The target is the DNA endonuclease I-CvuI from Trebouxiophyceae.

Target sequence: MQPTNFHDQLKFAWLAGFVDADGCINAQIVSREDYLLKYQVRVSLTVFQSTTRHFILLDIQKILGCGTVRKRNDGMSEFCVVGGTSLQTTLEKLLPYLQLKRAQAKLVLQIIKKLPNTKDPSVLMEAALLADKVGLLTDGKKRTILAENVRECLKKLGHVV

Starting minibinder sequence: MSPEEEKAEFERMVQKAEDELKDEAWDELERRGLKDGSPEAFSKVIDEVEARLREKYPNYFPQ

All structures, and all verdicts on whether binding rises, falls or holds, are computed rather than measured.

## Candidate 1: K35L

How would K35L change the binder's engagement with the target?

Result: It greatly strengthens predicted engagement over the starting design. Loop residue K35 grazes target V82, and leucine also brushes G83. Shedding a positive charge near an arginine-rich surface may help, as may new contacts from the binder's first helix to target R72 and N73. This design becomes the reference, the basis for further mutations.

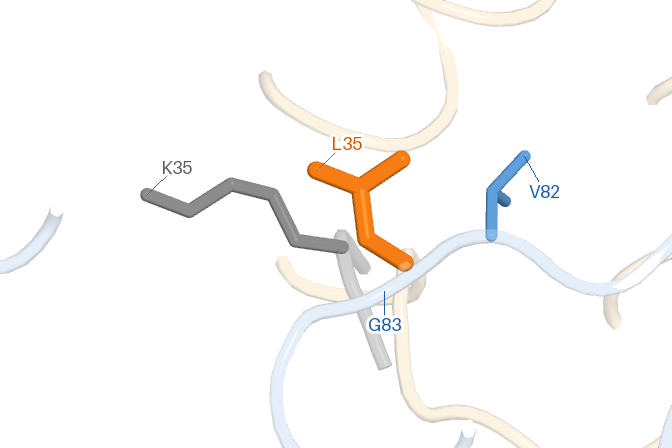
K35L beside target V82 and G83, with the old side chain gray, the new one orange and target residues blue. Only one of the repeated predictions is pictured each time, with dashes for its possible hydrogen bonds; only those that persist from model to model count as bonds in the text.

## Candidate 2: F61L

Would F61L help or hurt the interaction?

Result: Hurt, by prediction. Loop residue F61 lightly touches target R70 and N73. Leucine gains a backbone hydrogen bond to N73, but binder D36 loses its bonds to target G84 and S86 while gaining one to T85, possibly a poor trade.

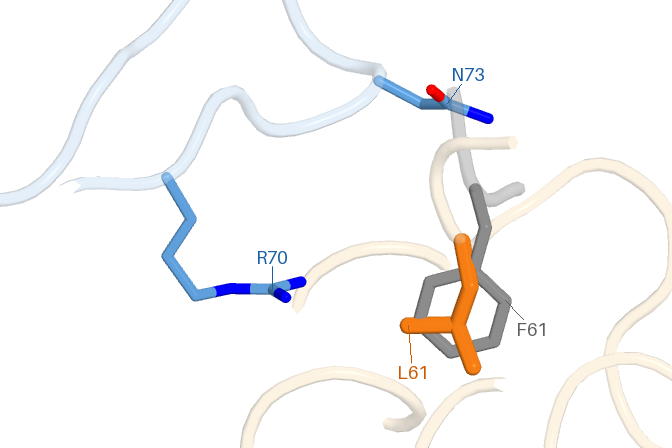
F61L with target R70 and N73.

## Candidate 3: D23G

Is binding lost with D23G?

Result: No, predicted binding is about preserved. Glycine removes a salt bridge from the first helix to target R42, which may be tolerable because binder D27 also pairs with that arginine. The reference stays.

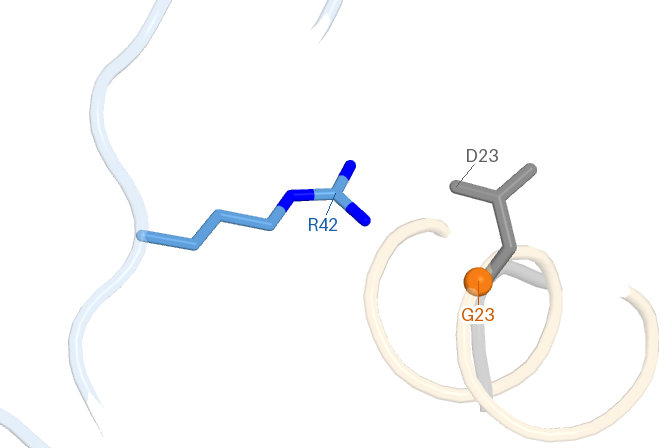
D23G with target R42.

## Candidate 4: D36S

How would you describe the impact of D36S on binding?

Result: Negative, the model suggests. Loop residue D36 rests against target G83 and T85 and hydrogen-bonds to the backbone of G84, T85 and S86. These begin a helix, where exposed amides typically welcome a negative charge. Serine holds no lasting contact.

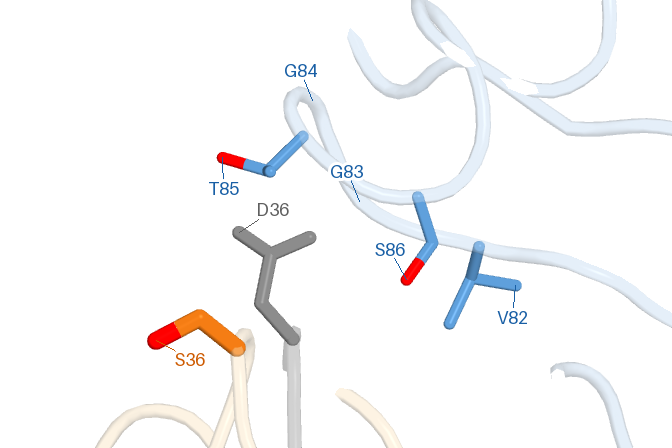
D36S with target V82 through S86.

## Candidate 5: D36I

How would D36I change engagement?

Result: It sharply weakens predicted engagement. Isoleucine only skims target T85, and its hydrocarbon side chain cannot replace the aspartate's hydrogen bonds.

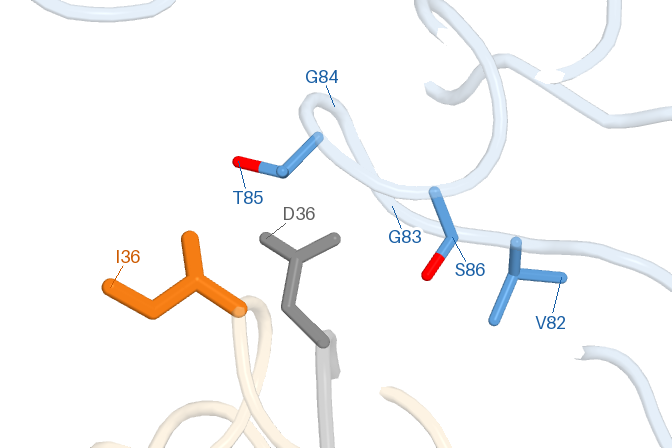
D36I with target V82 through S86.

## Candidate 6: I46Y

Would I46Y help or hurt?

Result: Neither, really, in the prediction. On the second helix, I46 lies against target R70, and tyrosine reaches T68 as well. The extra contact brings no clear benefit, so isoleucine stays.

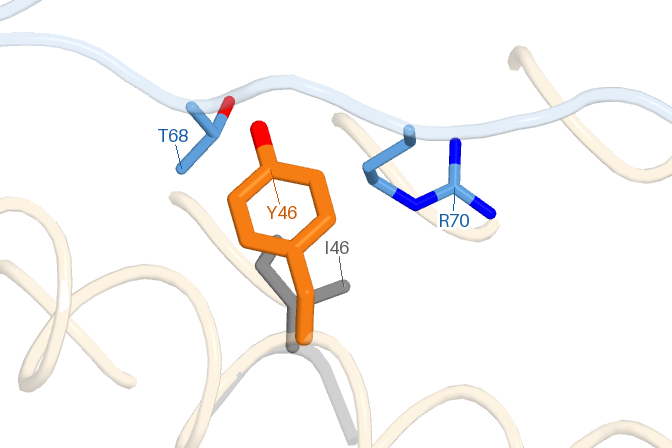
I46Y with target T68 and R70.

## Candidate 7: V14D

Is binding lost with V14D?

Result: Yes, predicted binding declines steeply. V14, on the first helix, nestles against target N73 and D74, whereas aspartate hardly reaches N73. Repulsion from D74 is a plausible cause, and binder F10 and Q15 lose their contacts too.

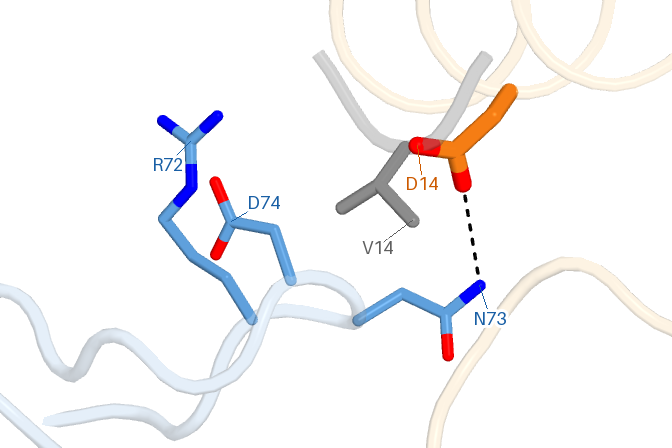
V14D with target R72, N73 and D74.

## Candidate 8: D36T

What is the impact of D36T on binding?

Result: Strongly negative, as modelled. Threonine loses the hydrogen bonds and just brushes target T85. All three replacements lack the carboxylate; threonine and isoleucine may fare worse than serine because branching near the backbone fits this loop poorly.

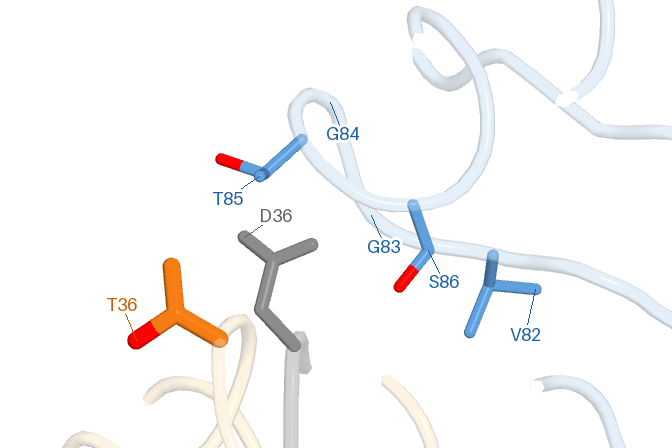
D36T with target V82 through S86.

## Candidate 9: L21W

How would L21W alter engagement?

Result: It weakens predicted engagement. Either side chain on the first helix meets target R70, but with tryptophan, binder F10, V14 and Q15 lose contacts with target N73 and R72. The added bulk may shift the helix.

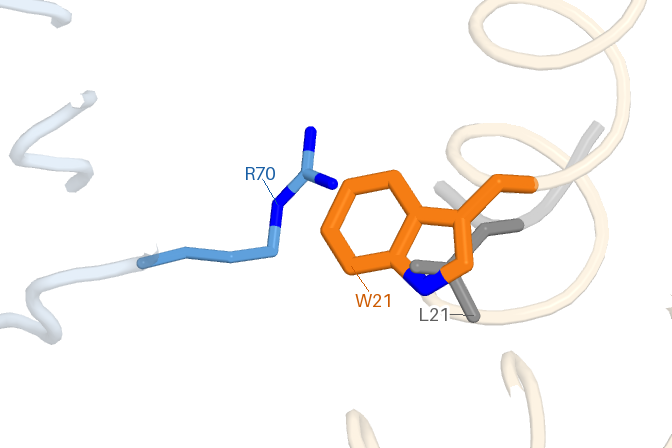
L21W with target R70.

## Candidate 10: D23W

Would D23W help or hurt the interaction?

Result: It is expected to hurt. Tryptophan trades the salt bridge to target R42 for packing against R42 and V82. Since glycine is tolerated here, bulk is a likelier cause than lost charge. Binder D36 also loses contact with target G83 and G84.

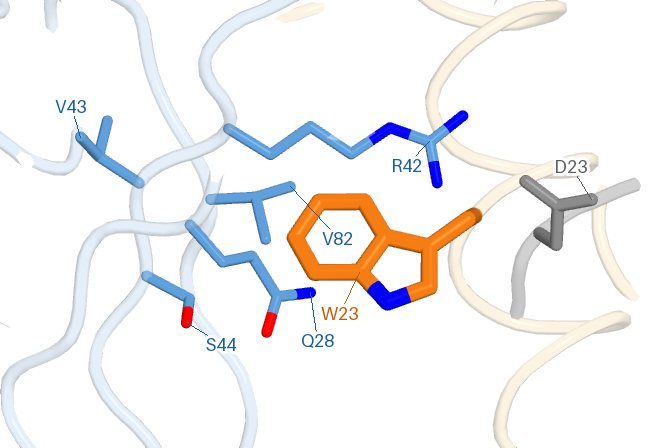
D23W with target residues including R42 and V82.

## Candidate 11: F61H

Is binding lost with F61H?

Result: Yes, predicted binding falls severely. The binder cannot be placed reliably on the target, so contacts cannot explain the result. With leucine also unfavorable, phenylalanine may be supporting the binder's own structure.

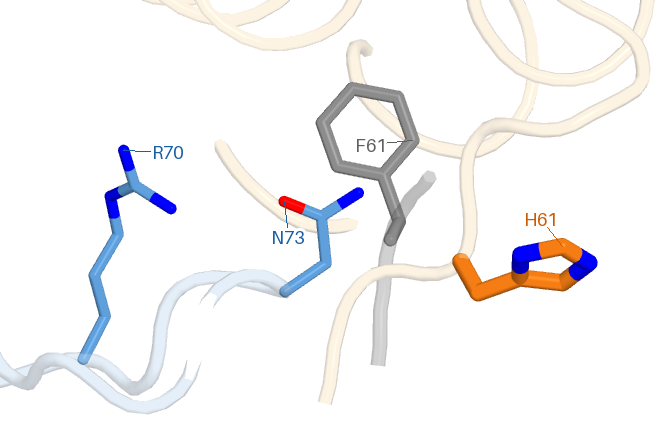
F61H with target R70 and N73.

## Candidate 12: E30G

How would you describe the impact of E30G?

Result: Negative, according to the prediction. E30, on the first helix, forms a salt bridge with target R32 and hydrogen bonds with Y35 and Q40. Glycine gives up all of these and may also loosen the helix.

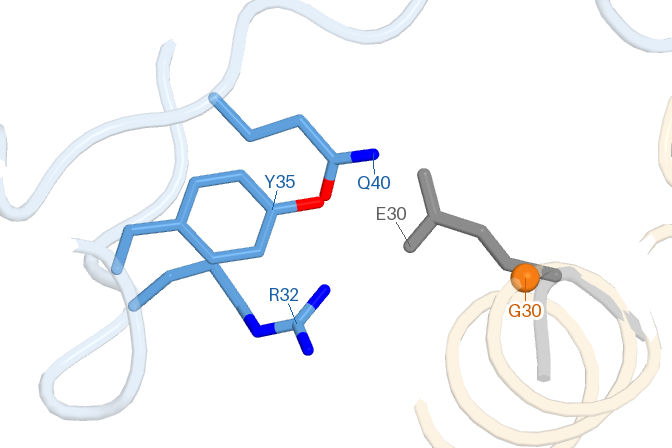
E30G with target R32, Y35 and Q40.

## Candidate 13: W26Y

How would W26Y change engagement?

Result: It strengthens predicted engagement. Both rings sit against target R42 and V82 from the first helix, so the contacts do not explain the gain; the smaller ring may simply fit better. W26Y joins K35L in the reference.

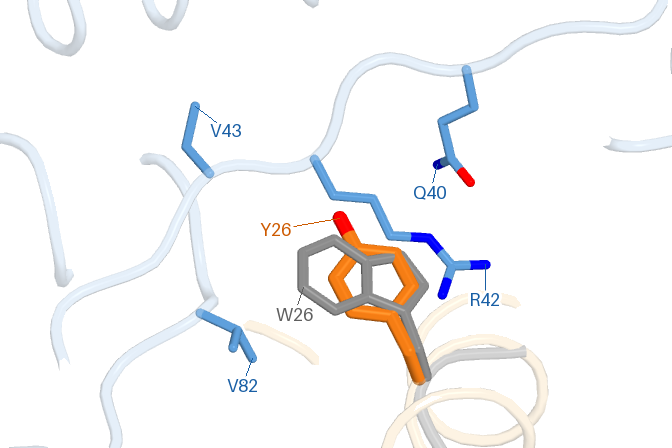
W26Y with target residues including R42 and V82.

## Candidate 14: E11L

Would E11L help or hurt?

Result: Neither, as computed. E11, on the first helix, scarcely meets target D74. Leucine settles against it, but a nonpolar group probably gains little beside a carboxylate. The mutation is not kept.

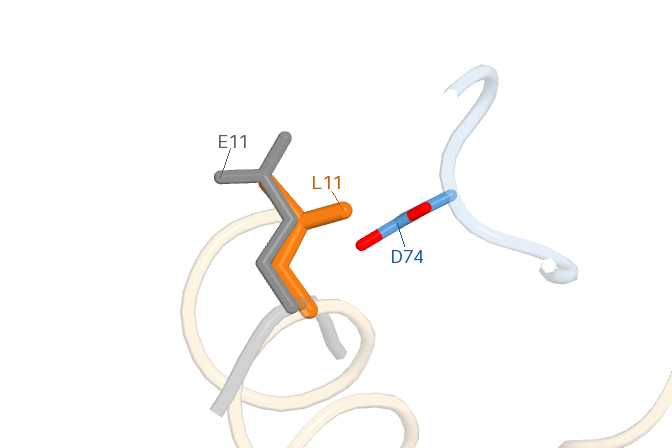
E11L with target D74.

## Candidate 15: Y60R

Is binding lost with Y60R?

Result: Yes, predicted binding drops heavily. Loop residue Y60 grazes target N73, while arginine finds no stable partner. Binder F10 and V14 lose touch with N73, and binder E50 loses its salt bridge to target R70. The new positive charge may disturb this region.

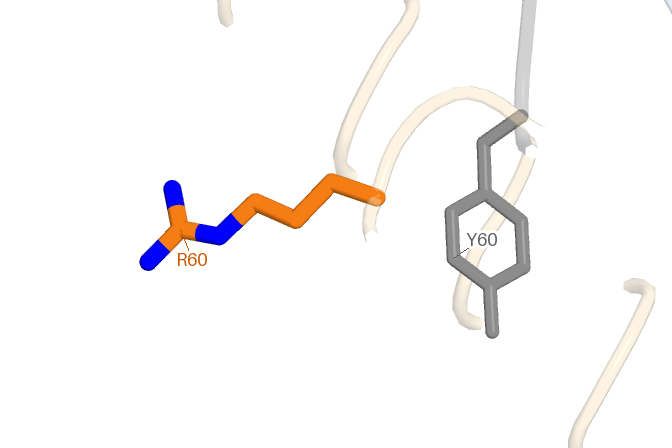
Y60R, with the old binder laid onto the new pose and no target residue close enough to draw.

## Candidate 16: E18Y

What is the impact of E18Y on binding?

Result: Negative, the model indicates. E18, on the first helix, pairs with target R70 and lies against R72. Tyrosine keeps the R72 contact and hydrogen-bonds to target E78. That apparently cannot replace the salt bridge, even though binder D47 now pairs with R70.

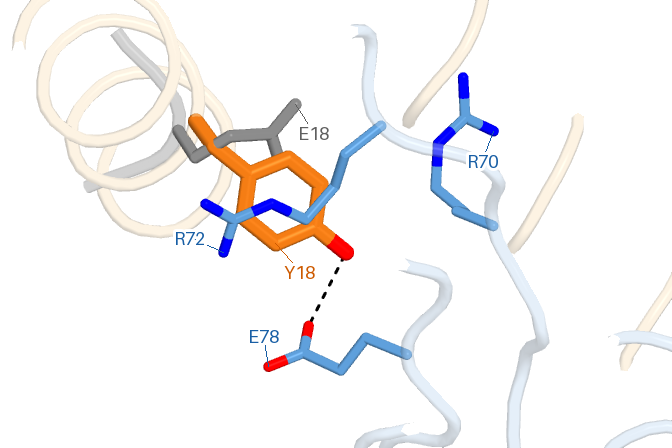
E18Y with target R70, R72 and E78.

## Candidate 17: Y60N

How would Y60N alter engagement?

Result: Predicted engagement is essentially unchanged, and the reference stays. Asparagine touches target N73 as lightly as tyrosine does. This suggests that Y60R suffers from arginine's charge or length more than from losing the ring.

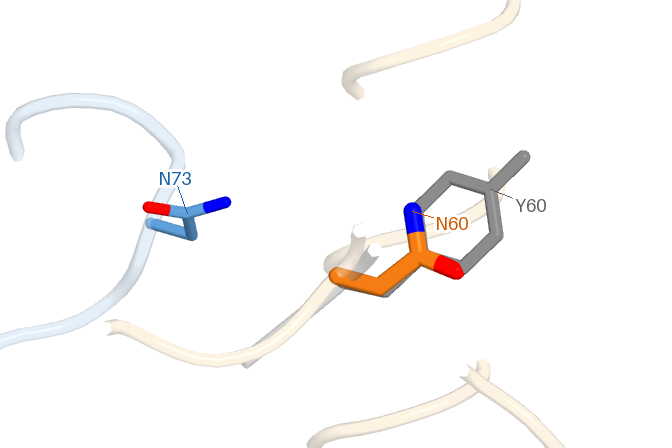
Y60N with target N73.

## Candidate 18: F42Q

Would F42Q help or hurt the interaction?

Result: Help, by prediction. On the second helix, F42 contacts target T68 and V82, and glutamine keeps only T68. However, binder P39 now reaches target Q61 and C66, and binder I46 reaches T68, so the slimmer side chain may let the helix settle closer. F42Q is kept.

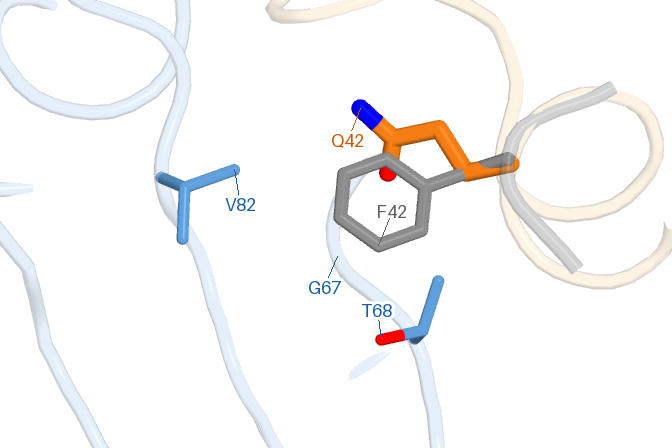
F42Q with target G67, T68 and V82.

## The best design and what the target favors

The best design carries K35L, W26Y and F42Q and is predicted to bind far better than the start.

Final sequence: MSPEEEKAEFERMVQKAEDELKDEAYDELERRGLLDGSPEAQSKVIDEVEARLREKYPNYFPQ

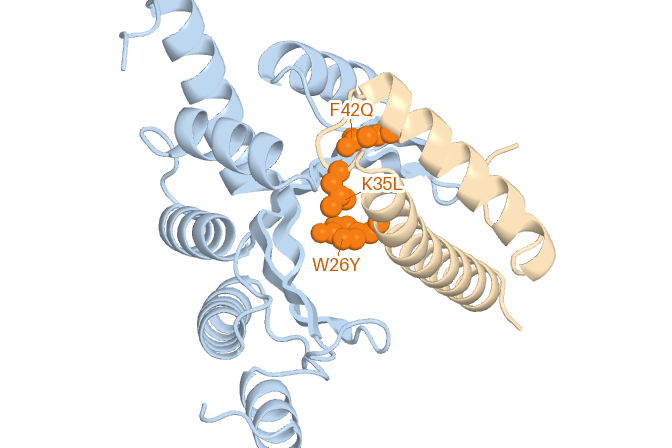
The final complex, with the target pale blue, the binder pale orange and side chains that differ from the start as orange spheres.

The predictions favor a binder that meets this target's arginines with acidic side chains: E18 and E50 for target R70, D27 for R32 and R42, and E30 for R32. They particularly favor aspartate at binder position 36, apparently capping the target helix that begins at G84.

Around these anchors, they favor moderately sized binder residues: valine at 14 against target N73 and D74, tyrosine at 26 against R42 and V82, leucine at 35 beside G83, and glutamine at 42 against T68. Phenylalanine is preferred at 61 despite its slight contact.

The binder tolerates leucine at 11, glycine at 23, tyrosine at 46 and asparagine at 60. The predictions argue against tryptophan at 21 or 23, aspartate at 14, arginine at 60, and giving up the carboxylates at 18, 30 or 36.